Mutating a minibinder against a DUF4031 domain-containing protein

Target, DUF4031 domain-containing protein: MIYVDVLMDHGWKMRGHRVKNCHMFCDGDLEELHLFAESIGMKRSWFQNKRVPHYDLREVRRNDAVLKGAKELTRKEAVAIWKKLYPKVK

Starting binder: QPEESSSEEEEKQELIRRINELFKMAMELLEKSPEAMEKVKEMLEDFIASVKAGQVSLEELEDWAMNLMSFVRNELYYEAEPDELADEDENQ

A model of the two together, with the target as the first chain:
């Protein structure tokens, strides 16, 4: 399953408008995430291989992801999934 | 009205210039992390290739700027793990 969380405003402005972004991540194989990202026009070099491997999406890309079947999460849902999929070692 | 548009091309060139400045700043800020520098160089090579191909849109250029800024922010804020970035939940 491909997930997108809530758009957040980090104070970035471009071309006279605020640029908000969210995270896109998965609970399956990362290759599935990469193929999905390419299908919505993302470049592989934008992938962030962090503790929660993800892409950052601005609003237009998030809308495309949802249209292609990504599941929208609230902040609480996203945190719960992150903790299950990528628990801290302890 | 179709803007043929020297104005749109000027906007693209200005954004390309700003993204190049962002790459220079990213390299300075992340100089002490070889792994981060390797990633920034990879992104820069991909950006240069995209611009050279001559078909970058304003939308794609905004993606480049956002993804570069987000990468730098995440590197500088070490504790920016997603569960630490989650706001205090919607208070119920």

Nothing here was measured: all structures and effects on binding came from a structure prediction model.

Trial 1. Predicted affinity after the binder mutations D63E and L85I stood about level with that of the working design, at this point the starting binder. Both lay in the third helix. Like the aspartate, E63 packed against target W46 and R58 and formed salt bridges with R58 and R61, so the conserved negative charge probably did the same job. I85 settled against target H10 and H23, where leucine had only grazed H23, while binder E59 and M66 each lost a contact. Neither mutation was kept.

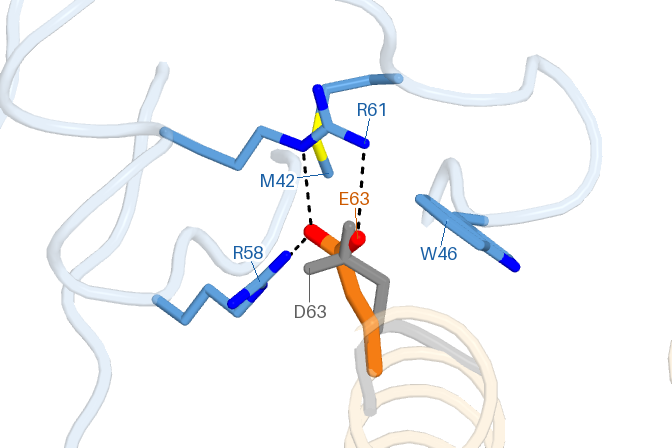
D63E beside target W46, R58 and R61, with the old side chain in gray, the new one in orange and target residues in blue. Dashes in these pictures mark polar contacts in a single prediction; the description keeps to bonds found in a majority of the models.

Trial 2. By the model's reckoning, the L15F, D46L variant was about as good a binder as the working design. In the first helix, the larger F15 lay against target M14 and R15, where leucine had hardly reached R15. In the second, L46 could not make the aspartate's hydrogen bond to target S45. Gain and loss may have cancelled, and the working design stayed unchanged.

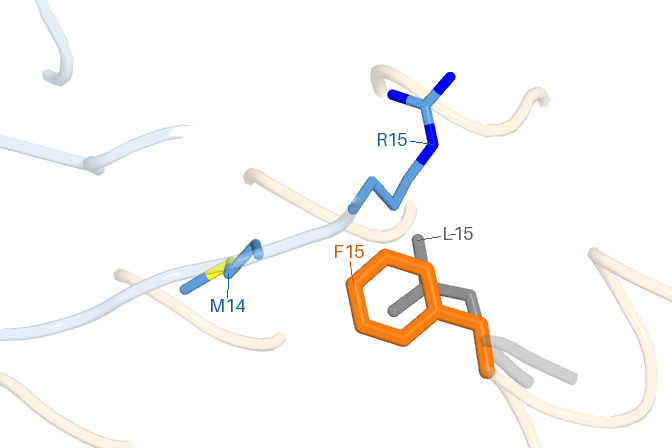
L15F with target M14 and R15.

Trial 3. The E11D, L58E variant, set against the working design, was a weaker predicted binder and was dropped. Binder E11 in the first helix had formed a salt bridge with target R15, and L58 in the third had packed against that same arginine. Neither replacement held a steady contact. Aspartate may have been too short, and glutamate a poor substitute for leucine's nonpolar surface, though their effects could not be separated.

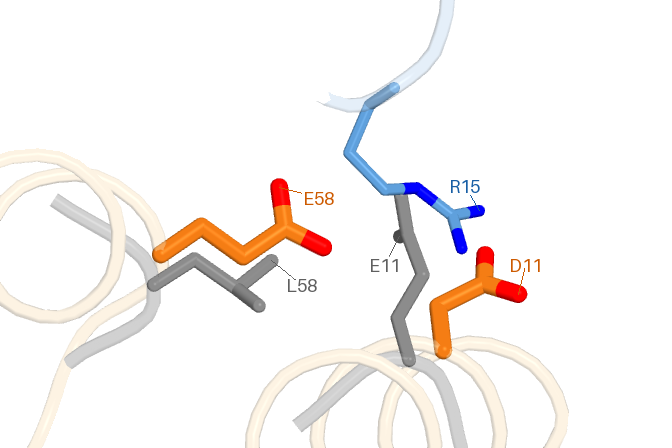
L58E and E11D with target R15.

Trial 4. With M43A and S50E swapped into the second helix, the binder ended up weaker in the prediction. E50 gained a salt bridge to target K43, which serine had only brushed. However, alanine lost the methionine's packing on target S45, and binder K39 and D46 each lost a contact with S45 too. Loosening around that serine plausibly outweighed the new charge pair, and the pair was set aside.

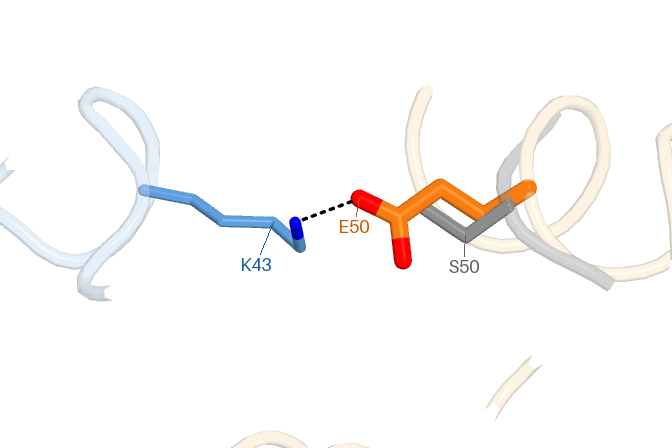
S50E with target K43.

Trial 5. Against the target, the M66Y, E81D variant was predicted to perform worse than the working design. Binder M66, in the third helix, had nestled among target V19, N21, D56, L57 and R58. Tyrosine added packing on W12 and a hydrogen bond to N21 but lost L57. Binder D81 kept the salt bridge to target R51 and added one to K88. The contacts gave no clear reason for the decline, though a rigid ring may fit less well than flexible methionine. Neither change was retained.

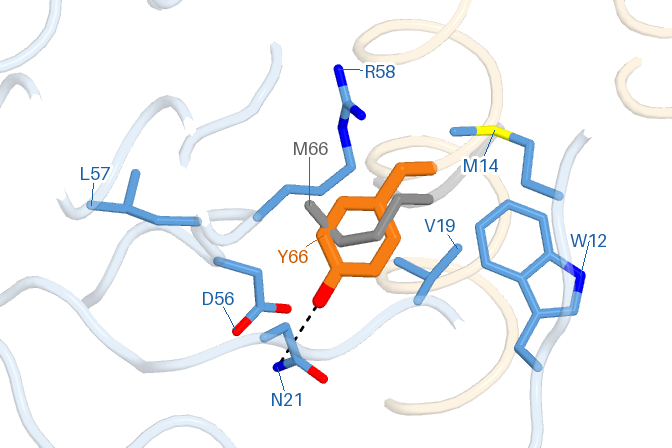
M66Y among target W12, V19, N21, D56, L57 and R58.

Trial 6. Once D63L and M69V were made, the binder was expected to grip the target far more loosely than the working design did. The model could not place this variant reliably, leaving no new contacts to read. Leucine removed the charge that had paired with target R58 and R61. Valine, shorter than methionine and less suited to a helix, replaced a side chain that had rested on target W12. Either could have contributed, and both were discarded.

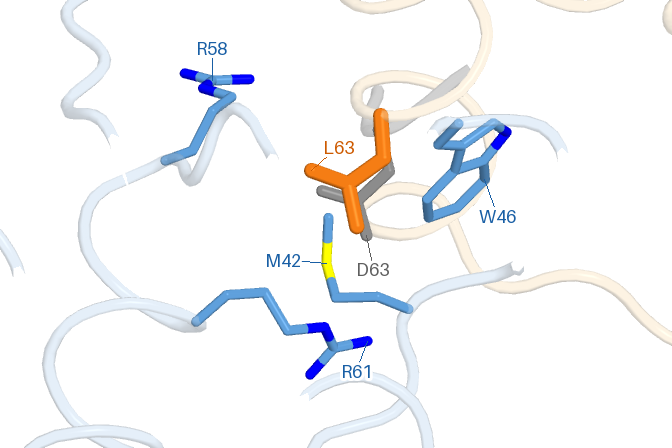
D63L with target W46, R58 and R61.

Trial 7. Computed affinity after E81L and E90A stood roughly level with that of the working design. Late in the third helix, L81 traded a salt bridge with target R51 for packing on target H23 and W82, apparently an even exchange. Binder position 90 had no lasting contact in either form. The working design was left alone.

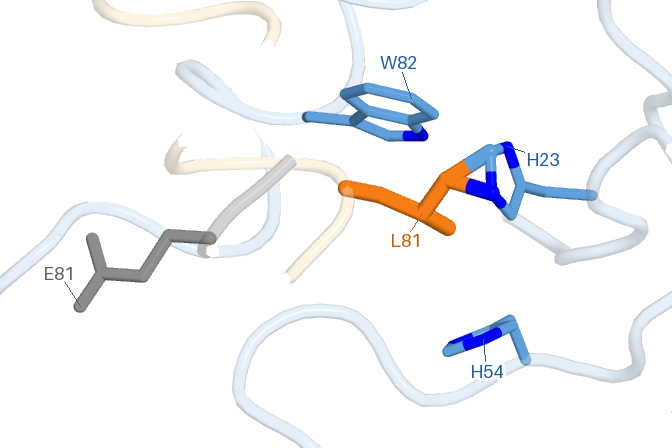
E81L near target H23, H54 and W82, with the old binder laid onto the new pose.

Trial 8. By the model's reckoning, the N67R, D87W variant was a much weaker binder than the working design, and it was rejected. No trustworthy pose emerged. Binder N67 had packed on target W46, whereas D87 had made no steady contact. That made N67R the likelier cause, perhaps because a long, positive side chain was crowded against a target surface already rich in arginine and lysine.

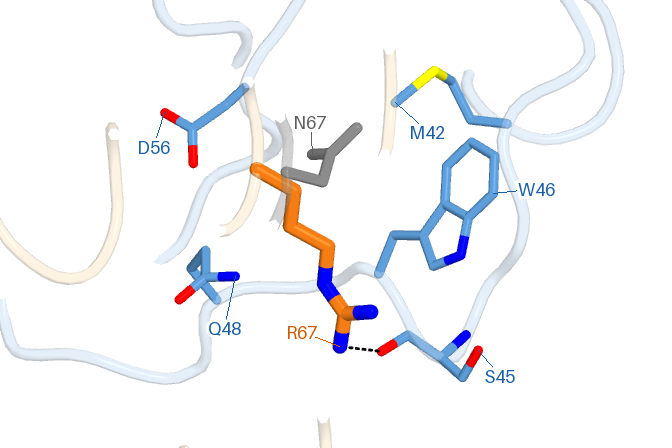
N67R with target S45, W46, Q48 and D56.

Trial 9. The M66K, F71V variant, set against the working design, was a far weaker binder in the model. K66 lay against target W12 and R58 but lost the methionine's contacts with V19, N21, D56 and L57. V71 scarcely reached target Q48, on which phenylalanine had packed. Together with trial 5, this suggested that the site around binder position 66 prefers a flexible, uncharged side chain, although F71V may have shared the blame. Neither went forward.

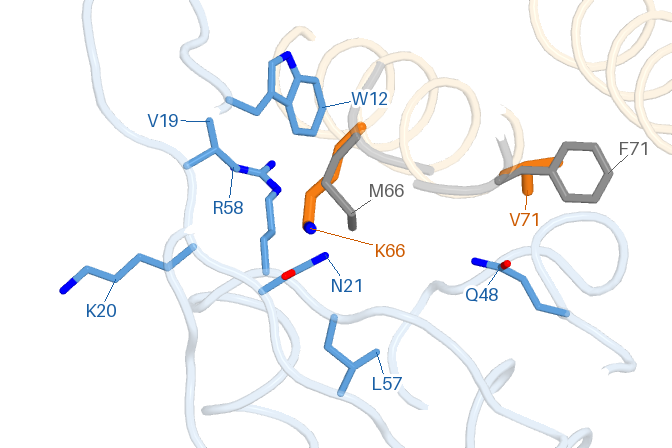
M66K and F71V with target W12, V19, N21, Q48, L57 and R58.

Trial 10. With D63H and R73E swapped in, the binder ended up far weaker by prediction, and the model found no dependable pose. Histidine lacked the negative charge that had engaged target R58 and R61, and glutamate reversed the charge of a residue that had packed on target H10. The result echoed trial 6 in pointing to the acid at binder position 63, again without isolating it. Both were dropped.

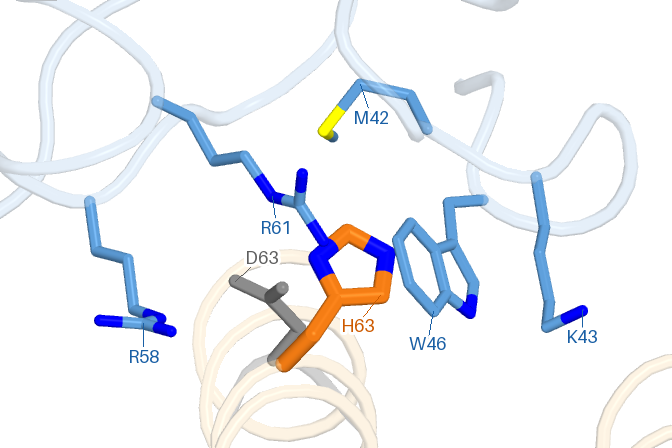
D63H with target W46, R58 and R61, the variant laid onto the earlier design's pose.

Trial 11. Against the target, the P82W, D87L variant was modelled as on par with the working design. Binder P82 had touched only target W82, and the new tryptophan spread onto target H23, V52 and H54 as well. Binder L87, like the aspartate, had no stable contact. Binder S70 meanwhile lost its hydrogen bonds to target Q48 and D56, which may have offset the extra packing. The working design remained as it was.

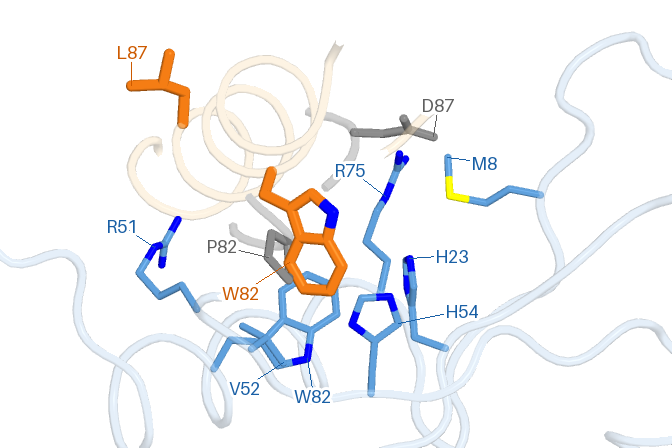
P82W and D87L with target H23, V52, H54 and W82.

Trial 12. Once P82Y and A86M were made, the binder was expected to grip the target more tightly than the working design did. Binder Y82 left target W82 to pack on R51 and V52 and hydrogen-bond to the backbone of Y86. Binder M86 lay along target K83 and K88, where alanine had touched V79. Nearby, binder Y78 gained packing on target K50 and R51 and a hydrogen bond to the V52 backbone. Tyrosine and methionine can both cover the nonpolar stems of lysine and arginine, which may explain the gain. Removing proline was probably not enough alone, since P82W had also done that. The pair became the working design.

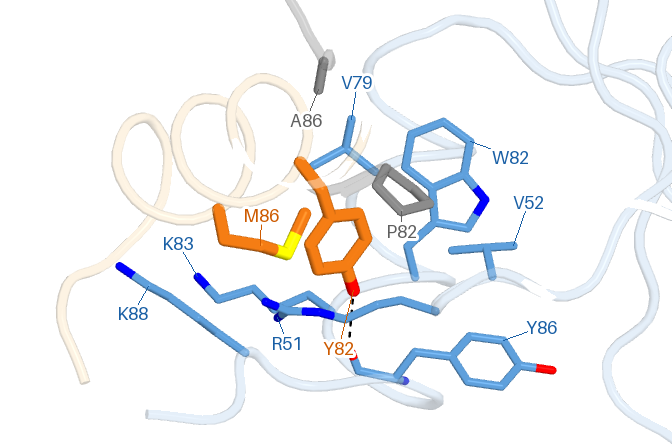
P82Y and A86M with target R51, V52, V79, K83, Y86 and K88, the old binder laid onto the new pose.

Trial 13. Predicted affinity after Y78F and E79M stood close to that of the new working design. F78 lost the tyrosine's contacts with target K50, R51 and V52, and M79 lost a salt bridge to R51. Binder Y82 also lost its backbone partner, target Y86. New contacts from binder S70 to target Q48, and from binder E81 to target H10 and H23, may have compensated. The mutations were not adopted.

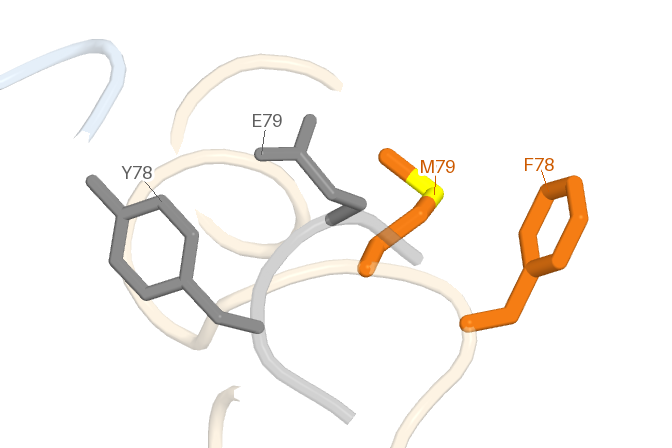
Y78F and E79M, with the old binder laid onto the new pose and no target residue close enough to draw.

Trial 14. By the model's reckoning, the M43L, D89E variant was much the same strength of binder as the working design. Unlike the alanine in trial 4, L43 preserved the packing on target S45, suggesting that a reasonably large nonpolar side chain sufficed. Near the binder's C-terminus, E89 lay against target V79 and K83, where aspartate had just skimmed K83. With no net gain, neither was kept.

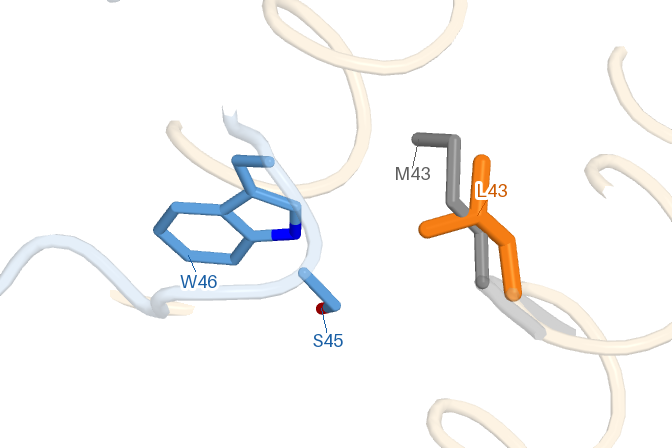
M43L with target S45 and W46.

Trial 15. The E62Q, D89N variant, set against the working design, was a roughly equivalent predicted binder. Q62 still packed on target M14 and R58 but gave up salt bridges to R15 and R58. N89 gained packing on target V79 and K83, plus a backbone hydrogen bond to K83. Either the charge at binder position 62 was dispensable or N89 made up for it. The working design stood.

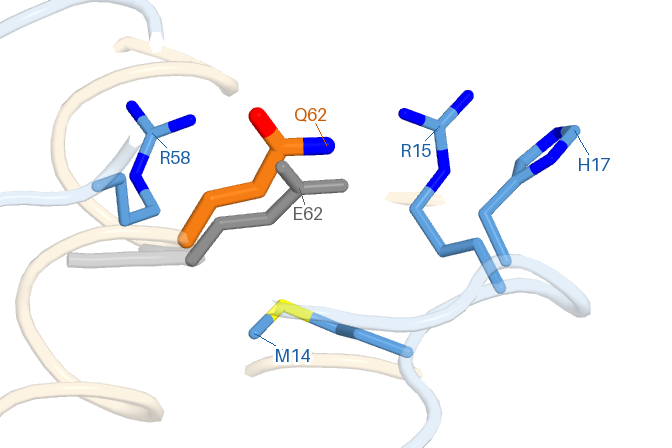
E62Q with target M14, R15, H17 and R58.

Trial 16. With L58E and E59P swapped in at the start of the third helix, the binder ended up weaker in the model. This time E58 did form a salt bridge with target R15, in place of leucine's packing. P59 kept the backbone hydrogen bond to target R58 but lost the salt bridge to it. Both variants carrying L58E had now declined, hinting that leucine served better there, although E59P could also have hurt. The pair was discarded.

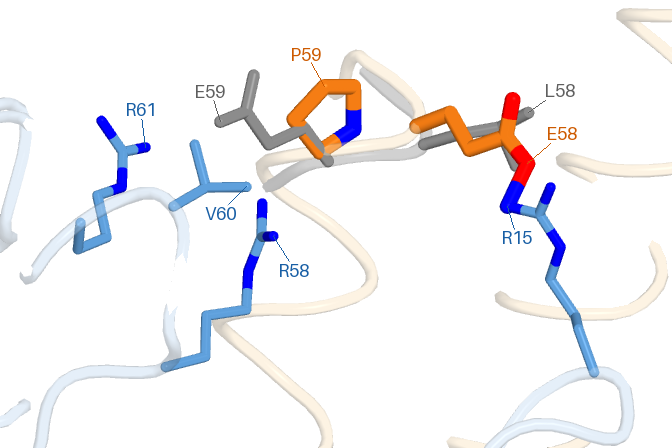
E59P and L58E with target R15, R58 and R61.

Trial 17. Against the target, the D63Q, Q92E variant was predicted to do worse than the working design. Q63 packed on target M42 and W46 and hydrogen-bonded to the D56 backbone, but both salt bridges, to R58 and R61, were gone. The binder's terminal residue 92 had no steady contact before or after, so the lost charge at 63 was the likelier cause. Neither was carried forward.

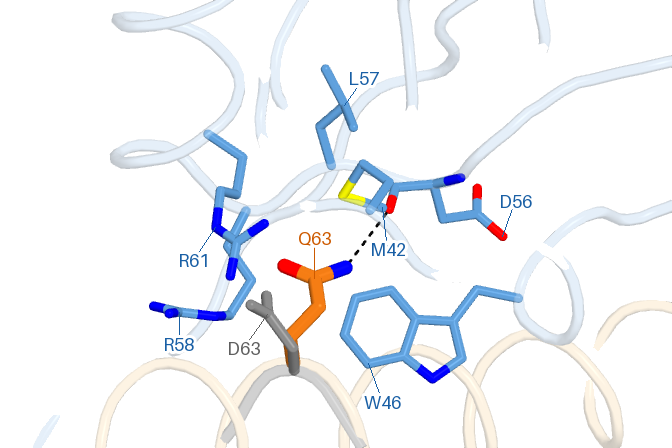
D63Q with target M42, W46, D56, R58 and R61.

Trial 18. Once S50D and W64H were made, the binder was expected to hold the target more tightly than the working design did. D50 formed a salt bridge with target K43, while binder E60 lost its own to that lysine. The smaller H64 still packed on target K43 and W46, as tryptophan had, and binder D46 shifted its packing from target S45 to K43. The gain may reflect a better arrangement around K43, but neither mutation could be credited alone: S50E had made the same bridge in a weaker variant that also carried M43A. Both were kept.

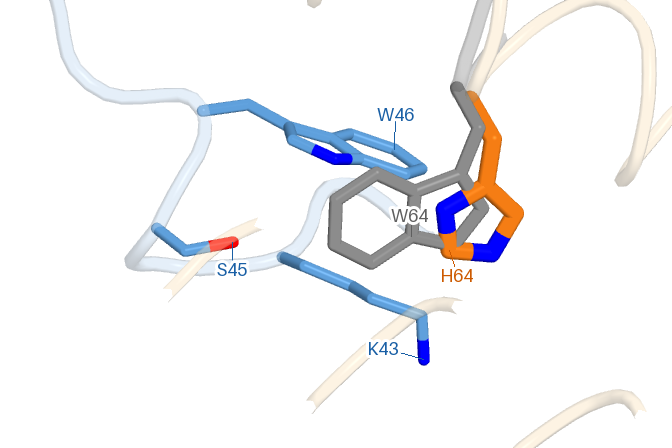
W64H with target K43, S45 and W46.

The best design overall was that of trial 18, which carried S50D, W64H, P82Y and A86M and was predicted to bind better than the starting binder, with a confidently modelled interface.

Final binder: QPEESSSEEEEKQELIRRINELFKMAMELLEKSPEAMEKVKEMLEDFIADVKAGQVSLEELEDHAMNLMSFVRNELYYEAEYDELMDEDENQ

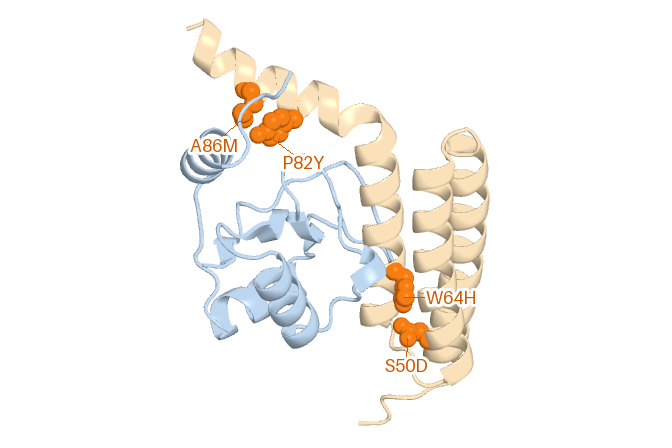
The whole final complex, with the target in pale blue, the binder in pale orange and side chains that differ from the start as orange spheres.

What the predictions favored against this target was acidic side chains facing its arginines and lysines, backed by nonpolar packing. Since mutations came in pairs, each preference is an inference. The clearest was an acid at binder position 63, facing target R58 and R61: glutamate was tolerated, whereas every variant without the charge fared worse. The third helix also did best with methionine at 66, among target V19, N21, D56 and L57, and leucine at 58, against target R15. In the second helix, the predictions favored methionine or leucine at 43, on target S45. The gains came from aspartate at 50 with histidine at 64, around target K43, and from tyrosine at 82 with methionine at 86, along target R51, V52, K83 and K88.

The predictions argued against neutralizing binder position 63, putting lysine or tyrosine at 66, placing glutamate at 58 or shrinking 43 to alanine. N67R, M69V, F71V and R73E each appeared only in a far weaker predicted binder and deserve caution, as do E11D and E59P from the milder declines. Positions 62, 78, 79, 81 and 89 were more forgiving, but extra contacts alone often brought no predicted gain.